The surface in question lies on a BrnT family toxin from Treponema, where a few strands, their adjoining loops and neighbouring helices present a mixture of aromatic and charged side chains. The binder is a 124-residue nanobody, numbered sequentially rather than by an antibody scheme. All structures and binding outcomes here are computed, and none has been measured.

Target: MPKGELIIDGRFEWWSEKNEANIINHGYSFKEIEAVFDDPYFYEMYDRKHSDESQTRYFGLGCIADKFLALQVSFTEKERIHLITARDATPKEREKYYERLRKIYHKM

Starting binder: QVQLVESGGGLVQPGGSLRLSCAASGFTVSRADMAWFRQAPGKEREGVSWLGTRGRTGTYVDSVKDRFTISRHNANNTVYLQMNMLKPEDTAIYYCAAWLPPYPDEPTDDYEYWGQGTQVTVSS

Computed backbone of the complex, before any changes:
């Protein structure tokens, strides 16, 4: 269990200590990146490495369009989206996100 | 193994409704991008509706917007396409498709699967 207070913000939650660490390590608070989950093209992947039978963890790739910001987020979800990390997407992750979009748009 | 089986097609009058079903096996529909495509005689296959893994509401081609609704029902591992206010132009074979993302450490593209299709005919 991470130390600190459980922060609840609508459909999102996080441990305060994790949010503080994320600001230090990646430059984002969890509050400021919530909008990435409103990206209709949010690309969610199962995190096999960090999942077990008690908790399923996901990676997500998405954009906050009005900030021109592509992010990778790590989270779990039961009642609320439990944020774990959020950082800039790598060039390889951005390529994967856009390749998926090209396939969808080209076929639509 | 992965399989997509469409059903619910048929003959309907203009203005009528149909509900297409896509029963999936070999994967969980909540873990995939799910889509409906259609192909009319003499035309190329076109996308109709798409629902991302997290999506609660679908994306639609303009010609079906506000008439068609894609939905996902995890309990029976099925995706639906509710088609209302049908027009003769909607006559086509409708295909269910799925894209499963690889695990993050895999170097490959999404795994792509298609059903066999179900015929929808809207008689004028």
């Amino acid at each position: 269990m991470p130390k600190g207070e459980l922060i609840i913000d609508g459909r999102f939650e996080w441990w305060s200590e994790k949010n503080e660490a994320n600001i230090i390590n990646h430059g984002y608070s969890f509050k400021e990146i919530e909008a990435v989950f409103d990206d209709p093209y949010f690309y969610e992947m199962y995190d096999r490495k960090h999942s077990d039978e008690s908790q399923t963890r996901y990676f997500g790739l998405g954009c906050i369009a009005d900030k021109f910001l592509a992010l990778q987020v790590s989270f779990t979800e039961k009642e609320r989206i439990h944020l774990i990390t959020a950082r800039d997407a790598t060039p390889k992750e951005r390529e994967k996100y856009y390749e998926r979009l090209r396939k969808i748009y080209h076929k639509m | 193994q992965v399989q997509l089986v469409e059903s619910g097609g048929g003959l309907v009058q203009p203005g009528g409704s149909l509900r297409l079903s896509c029963a999936a096996s070999g994967f969980t529909v909540s873990r995939a991008d799910m889509a409906w495509f259609r192909q009319a005689p003499g035309k190329e296959r076109e996308g109709v509706s798409w629902l991302g893994t997290r999506g609660r509401t679908g994306t639609y081609v303009d010609s079906v917007k506000d008439r068609f609704t894609i939905s996902r029902h995890n309990a029976n591992n099925t995706v639906y396409l509710q088609m209302n206010m049908l027009k003769p132009e909607d006559t086509a074979i409708y295909y269910c498709a799925a894209w499963l993302p690889p695990y993050p450490d895999e170097p490959t593209d999404d795994y792509e699967y298609w059903g066999q299709g179900t015929q929808v005919t809207v008689s004028s």

Each mutant is built on the template, meaning the best design so far.

## Mutant 1: both ends of the paratope sequence and CDR2

The binder takes Arg31His in CDR1, Thr53Ser in CDR2 and Tyr103Lys in CDR3. The starting design has no reliable docked position, so the old residues have no assignable contacts. Together, the substitutions are a large predicted gain for binding, and the mutant becomes the template.

His31 and Ser53 both hydrogen-bond to the target's Glu44, and His31 also rests against its Tyr58. The binder's Lys103 only grazes target Tyr46. Hydrogen bonding around the Glu44 carboxylate plausibly anchors the complex, though this mutant cannot apportion the credit.

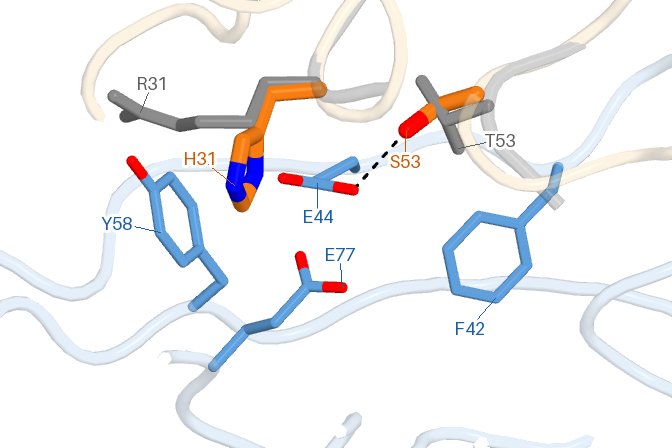
Arg31His and Thr53Ser near target Glu44, Tyr58 and Glu77, with old side chains gray, new ones orange and target residues blue. Here and below, any dashes link polar atoms that lie close in one sampled model; the text follows the consensus of the predictions, so the two can differ.

## Mutant 2: positions 33 and 103

Asp33Gln replaces a CDR1 residue salt-bridged to the target's Arg100, while Lys103Arg changes the light contact with its Tyr46. The result is likely a far poorer binder than the template, with no convincing pose. A neutral amide cannot sustain the ion pair, which may be the cause, although the new arginine could contribute.

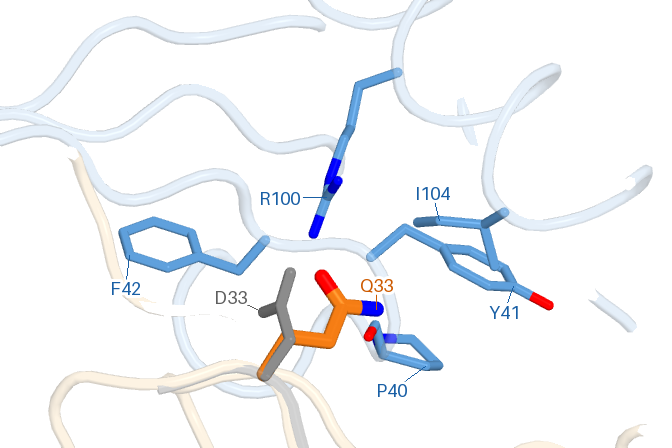
Asp33Gln with target Tyr41, Phe42, Arg100 and Ile104.

## Mutant 3: positions 54, 99 and 108

The substitutions are Arg54Leu, Trp99Ser and Thr108Val. Arg54 in CDR2 lies against the target's Phe37, Phe42 and Phe75 and forms salt bridges with its Glu44 and Glu77. In CDR3, Trp99 contacts target Lys107 and Thr108 contacts target Tyr43.

With these in place, the binder appears to underperform the template badly and no longer docks reliably. Leucine could suit the phenylalanines but offers the glutamates nothing, and serine gives up most of tryptophan's surface. Either could matter.

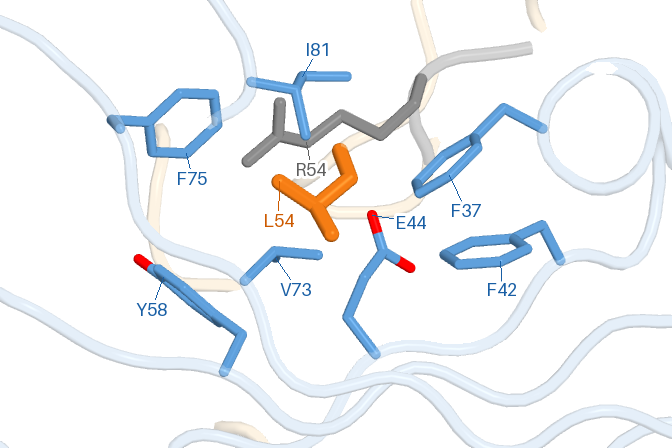
Arg54Leu among target Phe37, Phe42, Glu44 and Phe75.

## Mutant 4: positions 53, 55 and 56

Ser53Arg, Gly55Glu and Arg56Thr all fall in CDR2. Ser53 hydrogen-bonds to target Glu44, Gly55 brushes target Phe37, and Arg56 lies against the like-charged target Arg11. Our model suggests that the set severely hinders recognition, leaving no defined complex. Long side chains at 53 and 55 may crowd the loop, outweighing any relief from separating the arginines.

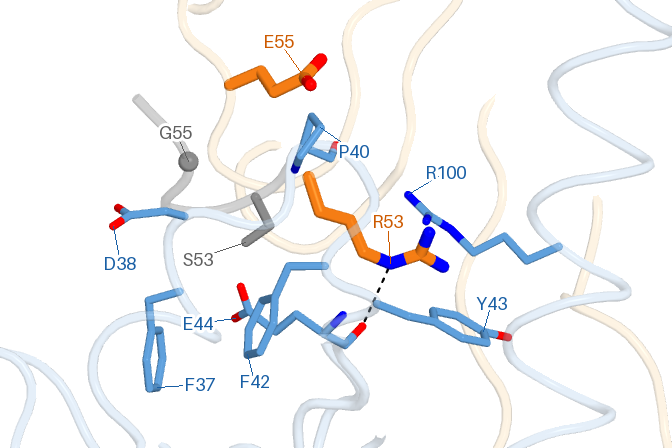
Ser53Arg and Gly55Glu beside target Phe37, Asp38, Phe42 and Glu44.

## Mutant 5: position 103

Lys103Phe puts a ring where the binder's lysine makes only glancing contact with target Tyr46. The model suggests that this leaves affinity much lower than before, and the pose becomes uncertain. So faint a contact does not explain the effect, but the starting design, also aromatic here, was similarly unsettled.

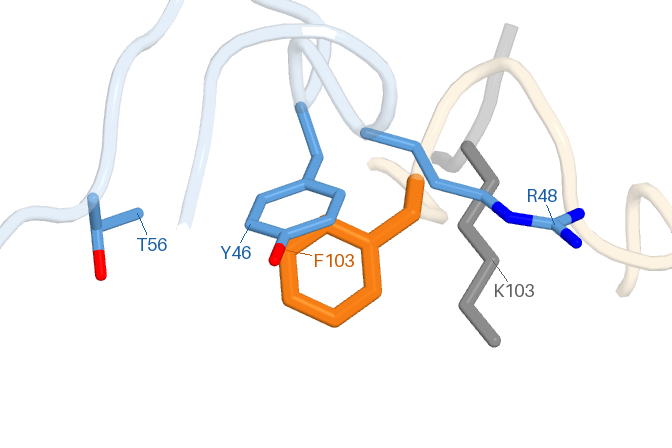
Lys103Phe near target Tyr46, Arg48 and Thr56.

## Mutant 6: positions 58 and 102

Gly58Asn alters a CDR2 residue with no persistent target contact. Pro102Leu alters a CDR3 residue that sits against the target's Tyr43 and Met45 and makes a main-chain hydrogen bond with its Tyr46. Introduced into the template, the pair produces a predicted loss in binding.

The nanobody docks differently, with Leu102 just reaching target Arg48 and Asn58 still uninvolved. Proline's rigidity may be what presents the backbone to the target strand.

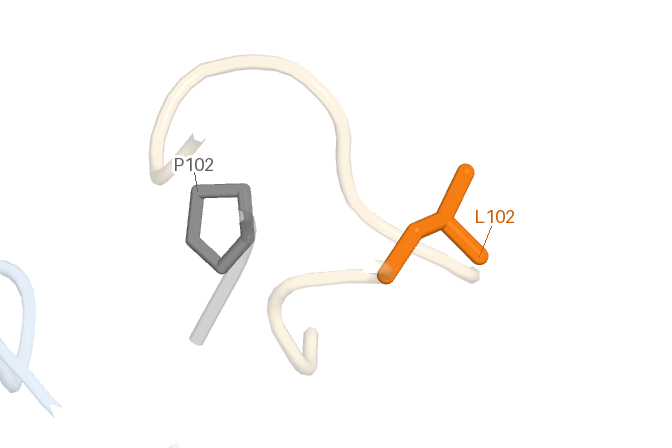
Pro102Leu, with no target residue close enough to be drawn.

## Mutant 7: position 31

His31Arg restores the starting residue where histidine hydrogen-bonds to target Glu44 and touches target Tyr58. It is a large predicted loss for binding, and no pose is well supported. This isolates His31 as important to the template. Arginine's charge should suit a glutamate, so the compact shape of the imidazole probably matters more.

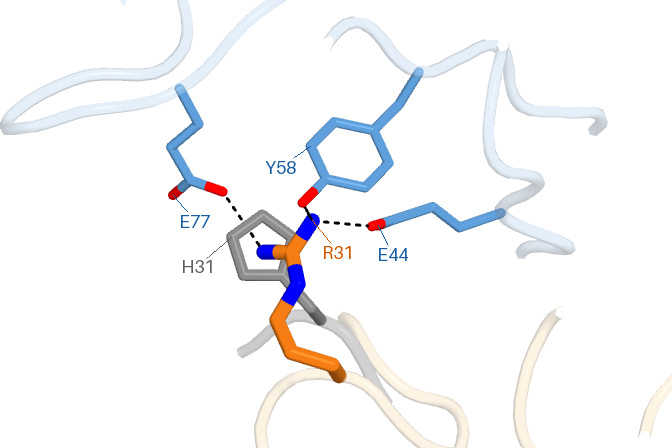
His31Arg beside target Glu44, Tyr58 and Glu77.

## Mutant 8: positions 52, 54 and 102

This mutant combines Gly52Ile, Arg54Asp and Pro102Val. Gly52 in CDR2 makes a backbone hydrogen bond with target Pro40, Arg54 pairs with the target's glutamates, and Pro102 bonds to its Tyr46. It is likely a much weaker binder than the template and finds no dependable pose. Aspartate should be repelled by target Glu44 and Glu77, while the branched side chains may disturb the backbone contacts.

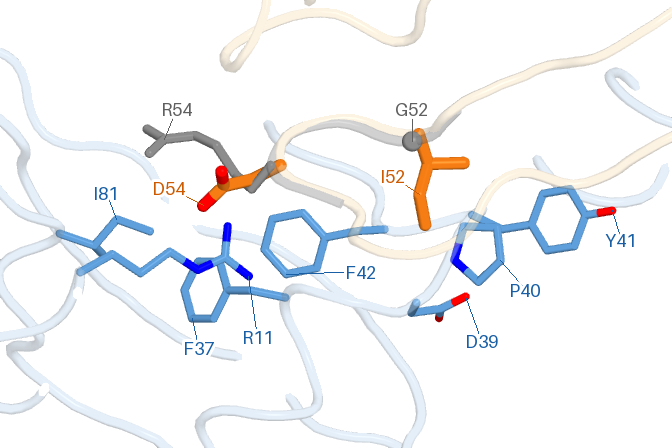
Arg54Asp and Gly52Ile near target Phe37, Pro40, Tyr41 and Phe42.

## Mutant 9: positions 30, 55 and 102

Ser30Arg changes a CDR1 residue without a steady partner, Gly55Glu the residue skimming target Phe37, and Pro102Glu the proline against target Tyr43 and Met45. The binder appears to fall far short of the template, with its placement unresolved. A carboxylate seems ill suited to the proline's largely nonpolar site, though the effects cannot be separated.

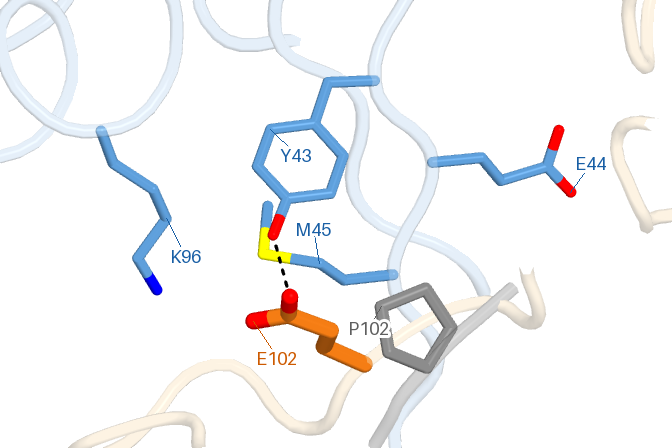
Pro102Glu beside target Tyr43, Glu44, Met45 and Lys96.

## Mutant 10: positions 52, 53 and 104

Here the binder takes Gly52Trp, Ser53His and, in CDR3, Pro104Met. The old residues contact the target's Pro40, Glu44 and Tyr46, respectively. Our model suggests that the combination strongly impairs recognition.

Trp52 meets target Pro40, Tyr41, Arg100, Leu101 and Ile104, and His53 keeps the bond to Glu44. Met104 reaches target Met45 and Phe59 and bonds to the Tyr46 backbone. However, the pose shifts: the binder's Trp50 leaves target Tyr41, and its Arg54 and Arg56 leave target Arg11. The bulky indole may lever CDR2 out of position.

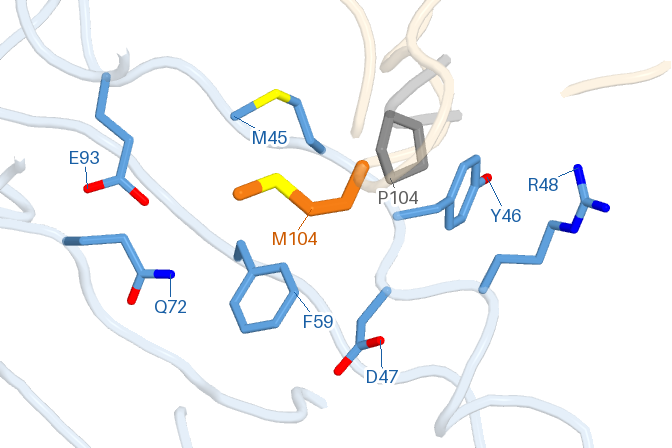
Pro104Met among target Met45, Tyr46, Phe59 and Glu93.

## Mutant 11: positions 33, 52 and 104

Asp33Glu lengthens the partner of target Arg100, Gly52Leu adds a side chain beside target Pro40, and Pro104Ile replaces the ring against target Tyr46. Modelled affinity ends up far lower than before, without a credible pose. Every mutant so far that enlarges Gly52 fares poorly, hinting at limited room, but each carries other substitutions.

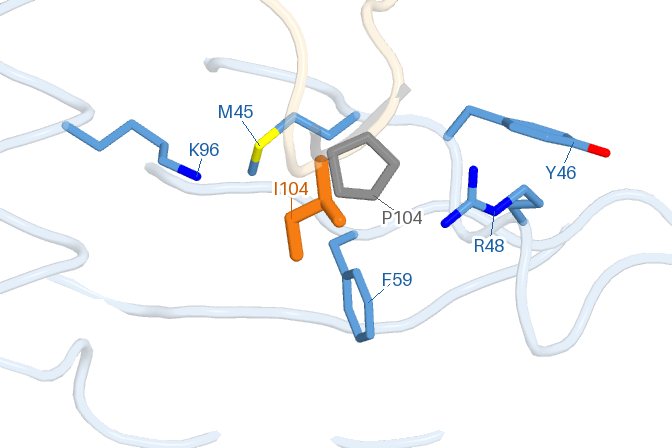
Pro104Ile near target Met45, Tyr46, Phe59 and Lys96.

## Mutant 12: position 104

Pro104Tyr changes only the proline resting on target Tyr46. Introduced into the template, it produces a predicted gain in binding and is carried forward.

Tyr104 lies against the target's Met45 and Phe59, pairs backbones with Tyr46, and hydrogen-bonds to Glu93 and, through a backbone group, Lys96. Unlike proline, tyrosine has an amide hydrogen to offer a strand. Methionine made similar strand contacts, but tyrosine's polar tip can also reach the helix, which probably adds to the benefit.

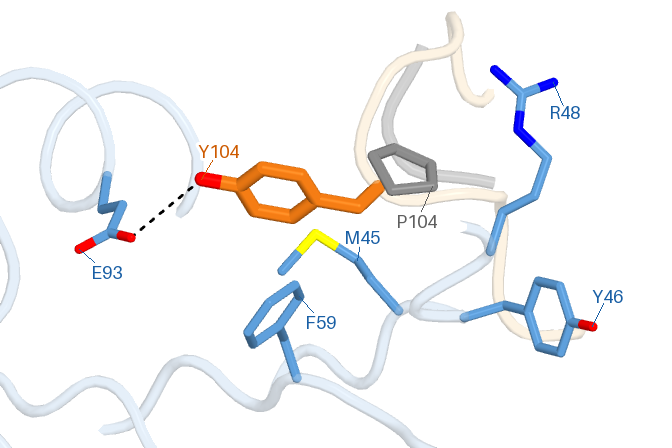
Pro104Tyr among target Met45, Tyr46, Phe59 and Glu93.

## Mutant 13: position 53

Ser53Asn replaces the hydroxyl bonded to target Glu44 with an amide. This is a large predicted loss for binding, and the docking becomes unreliable. Size alone is an unlikely explanation, since the larger histidine could still bond to Glu44. The geometry of the donor may be what counts.

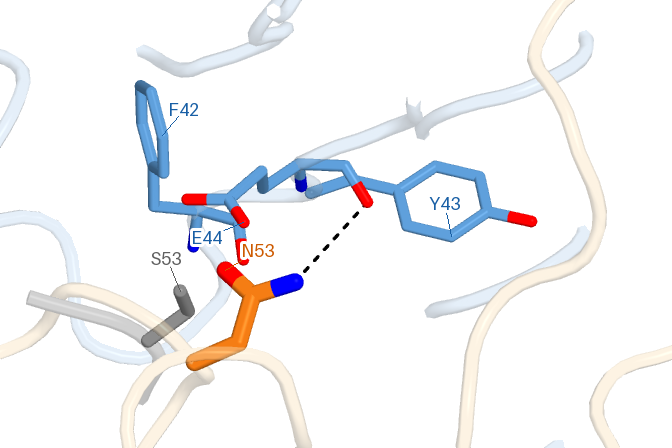
Ser53Asn beside target Phe42, Tyr43 and Glu44.

## Mutant 14: positions 53 and 59

Ser53His changes the same partner of target Glu44, and Thr59Val changes a CDR2 residue touching target Pro40. The mutant is likely a poorer binder than the template.

His53 lies against target Tyr43 and Glu44 but now bonds to the glutamate's backbone, while Val59 meets target Tyr41. The binder's Pro101 and Asp110 pick up target Tyr43, yet its Trp50 and Arg54 lose hydrogen bonds to target Pro40 and Arg11. CDR2 seems to sit less favorably, through either substitution.

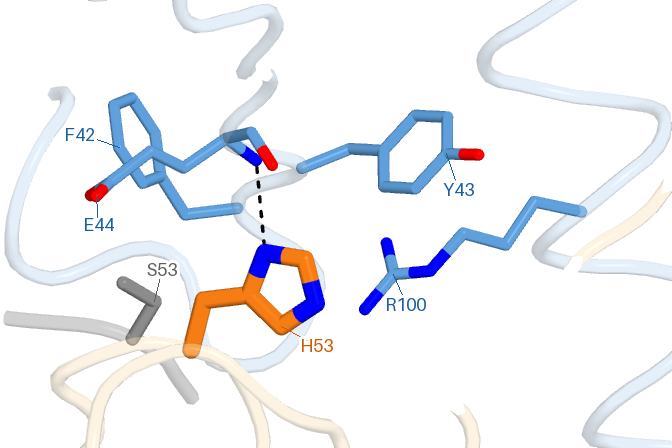
Ser53His near target Phe42, Tyr43, Glu44 and Arg100.

## Mutant 15: position 56

Arg56His shortens the side chain lying against the target's like-charged Arg11. With it in place, the binder appears to underperform the template by a wide margin and has no settled pose. Easing the repulsion is evidently not enough; histidine may give up arginine's packing without finding another partner.

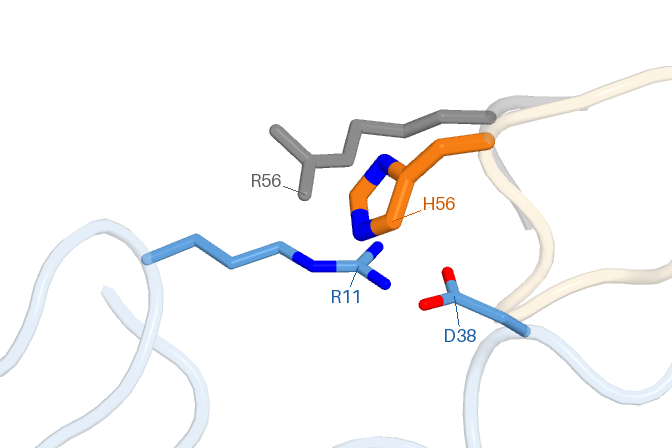
Arg56His with target Arg11 and Asp38.

## Mutant 16: positions 101 and 104

Pro101Gly removes a CDR3 ring that contacts target Glu44 and Met45. Tyr104Phe removes the hydroxyl from the residue bonded to target Glu93. Our model suggests that the pair greatly hinders recognition, and no clear complex forms. A floppier loop, the missing hydrogen bond or both could be responsible.

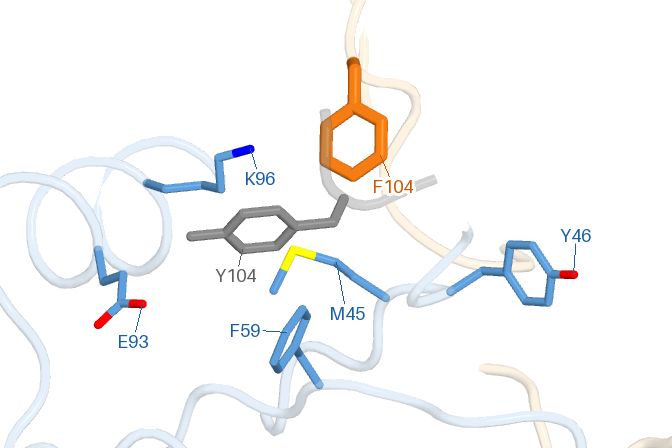
Tyr104Phe among target Met45, Phe59, Glu93 and Lys96.

## Mutant 17: position 54

Arg54Tyr replaces the arginine that lies against target Phe37 and Phe42 and ion-pairs with Glu44 and Glu77. The model suggests that affinity stays about where it was, so the template keeps arginine.

Tyr54 hydrogen-bonds to the same glutamates and extends its packing to target Phe75 and Ile81, while the binder's His31 gains a bond to Glu77. Extra packing seems to offset the lost charge. The site apparently accepts a long, flat side chain ending in a donor, which leucine and aspartate are not.

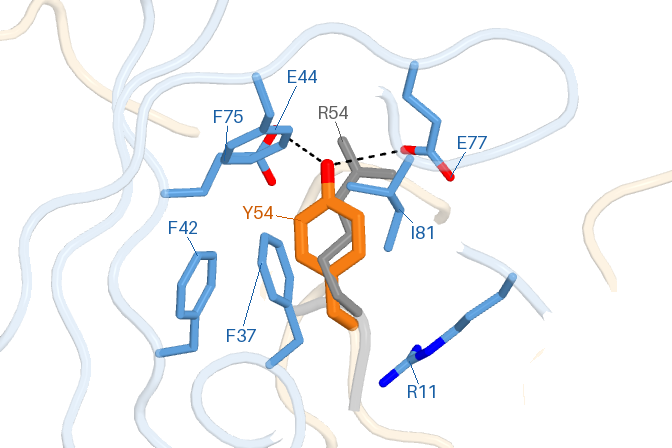
Arg54Tyr among target Phe37, Phe42, Glu44, Phe75, Glu77 and Ile81.

## Mutant 18: positions 56 and 108

Arg56Tyr changes the residue beside target Arg11, and Thr108Glu one that only grazes target Tyr43 and Lys103. Together they produce a large predicted gain in binding, and both enter the template.

Tyr56 hydrogen-bonds to target Asp38 and rests on Pro40, while Glu108 hydrogen-bonds to target Tyr43. The binder's Asp33 and Trp50 now engage target Tyr105, although Trp50 loses its bond to Pro40 and framework Phe37 leaves the target's Lys107 and Met108. Tyrosine plausibly removes the repulsion and reaches partners that histidine could not, but its share cannot be separated from that of Glu108.

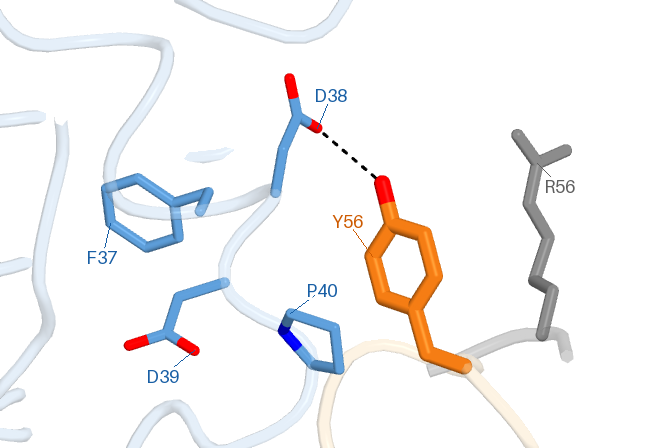
Arg56Tyr beside target Phe37, Asp38, Asp39 and Pro40.

## Mutant 19: positions 33, 53 and 99

The substitutions are Asp33Ser, Ser53Gly and Trp99Arg. Asp33 binds the target's Arg100 and Tyr105, Ser53 its Glu44, and Trp99 lies on its Ile104. The set is a large predicted loss for binding, with no trustworthy pose. It removes polar anchors and puts a positive charge on a hydrophobic contact near target Arg100, any of which might suffice.

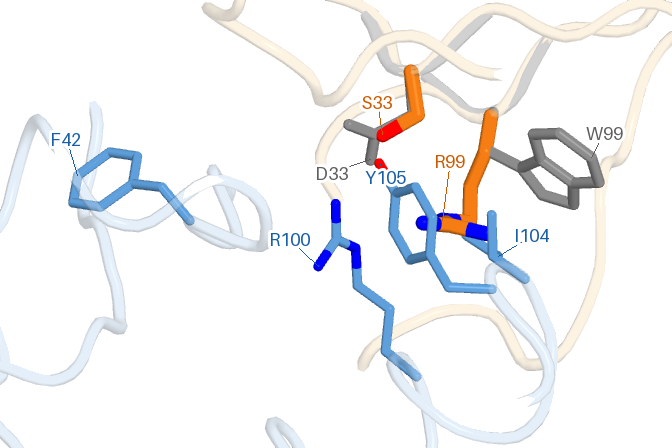
Trp99Arg and Asp33Ser near target Phe42, Arg100, Ile104 and Tyr105.

## What this target wants

The best design is mutant 18, carrying Arg31His, Thr53Ser, Arg56Tyr, Tyr103Lys, Pro104Tyr and Thr108Glu. It is predicted to bind far better than the starting nanobody, through a well-defined interface.

Final binder: QVQLVESGGGLVQPGGSLRLSCAASGFTVSHADMAWFRQAPGKEREGVSWLGSRGYTGTYVDSVKDRFTISRHNANNTVYLQMNMLKPEDTAIYYCAAWLPPKYDEPEDDYEYWGQGTQVTVSS

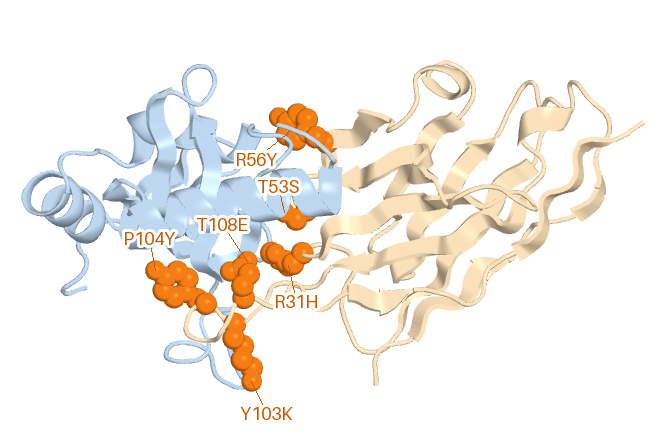
The final complex, with the target pale blue, the binder pale orange and side chains that differ from the start as orange spheres.

The predictions favor precisely placed donors around the target's Glu44 and Glu77: histidine at binder position 31, serine at 53, and arginine or tyrosine at 54, where the side chain also covers the target's phenylalanines. Along the target strand from Tyr43 to Tyr46, they favor Pro101, Pro102 and Tyr104 in CDR3, combining backbone pairing with ring packing and a hydroxyl for target Glu93. Tyr56 and Glu108 are favored as a pair, bonding to target Asp38 and Tyr43.

On the target's helix, binder Asp33 pairs with Arg100, while Trp50, Tyr60 and Trp99 cover Ile104 and Tyr105. Lysine is preferred to phenylalanine at binder position 103, though its final place beside the like-charged target Arg48 does not explain why.

Single substitutions argue against arginine at 31, asparagine at 53 and histidine at 56. With less certainty, since the evidence comes from combinations, the predictions also disfavor enlarging Gly52 or Gly55, placing an acid at 54, and replacing Asp33, Trp99 or the prolines at 101 and 102.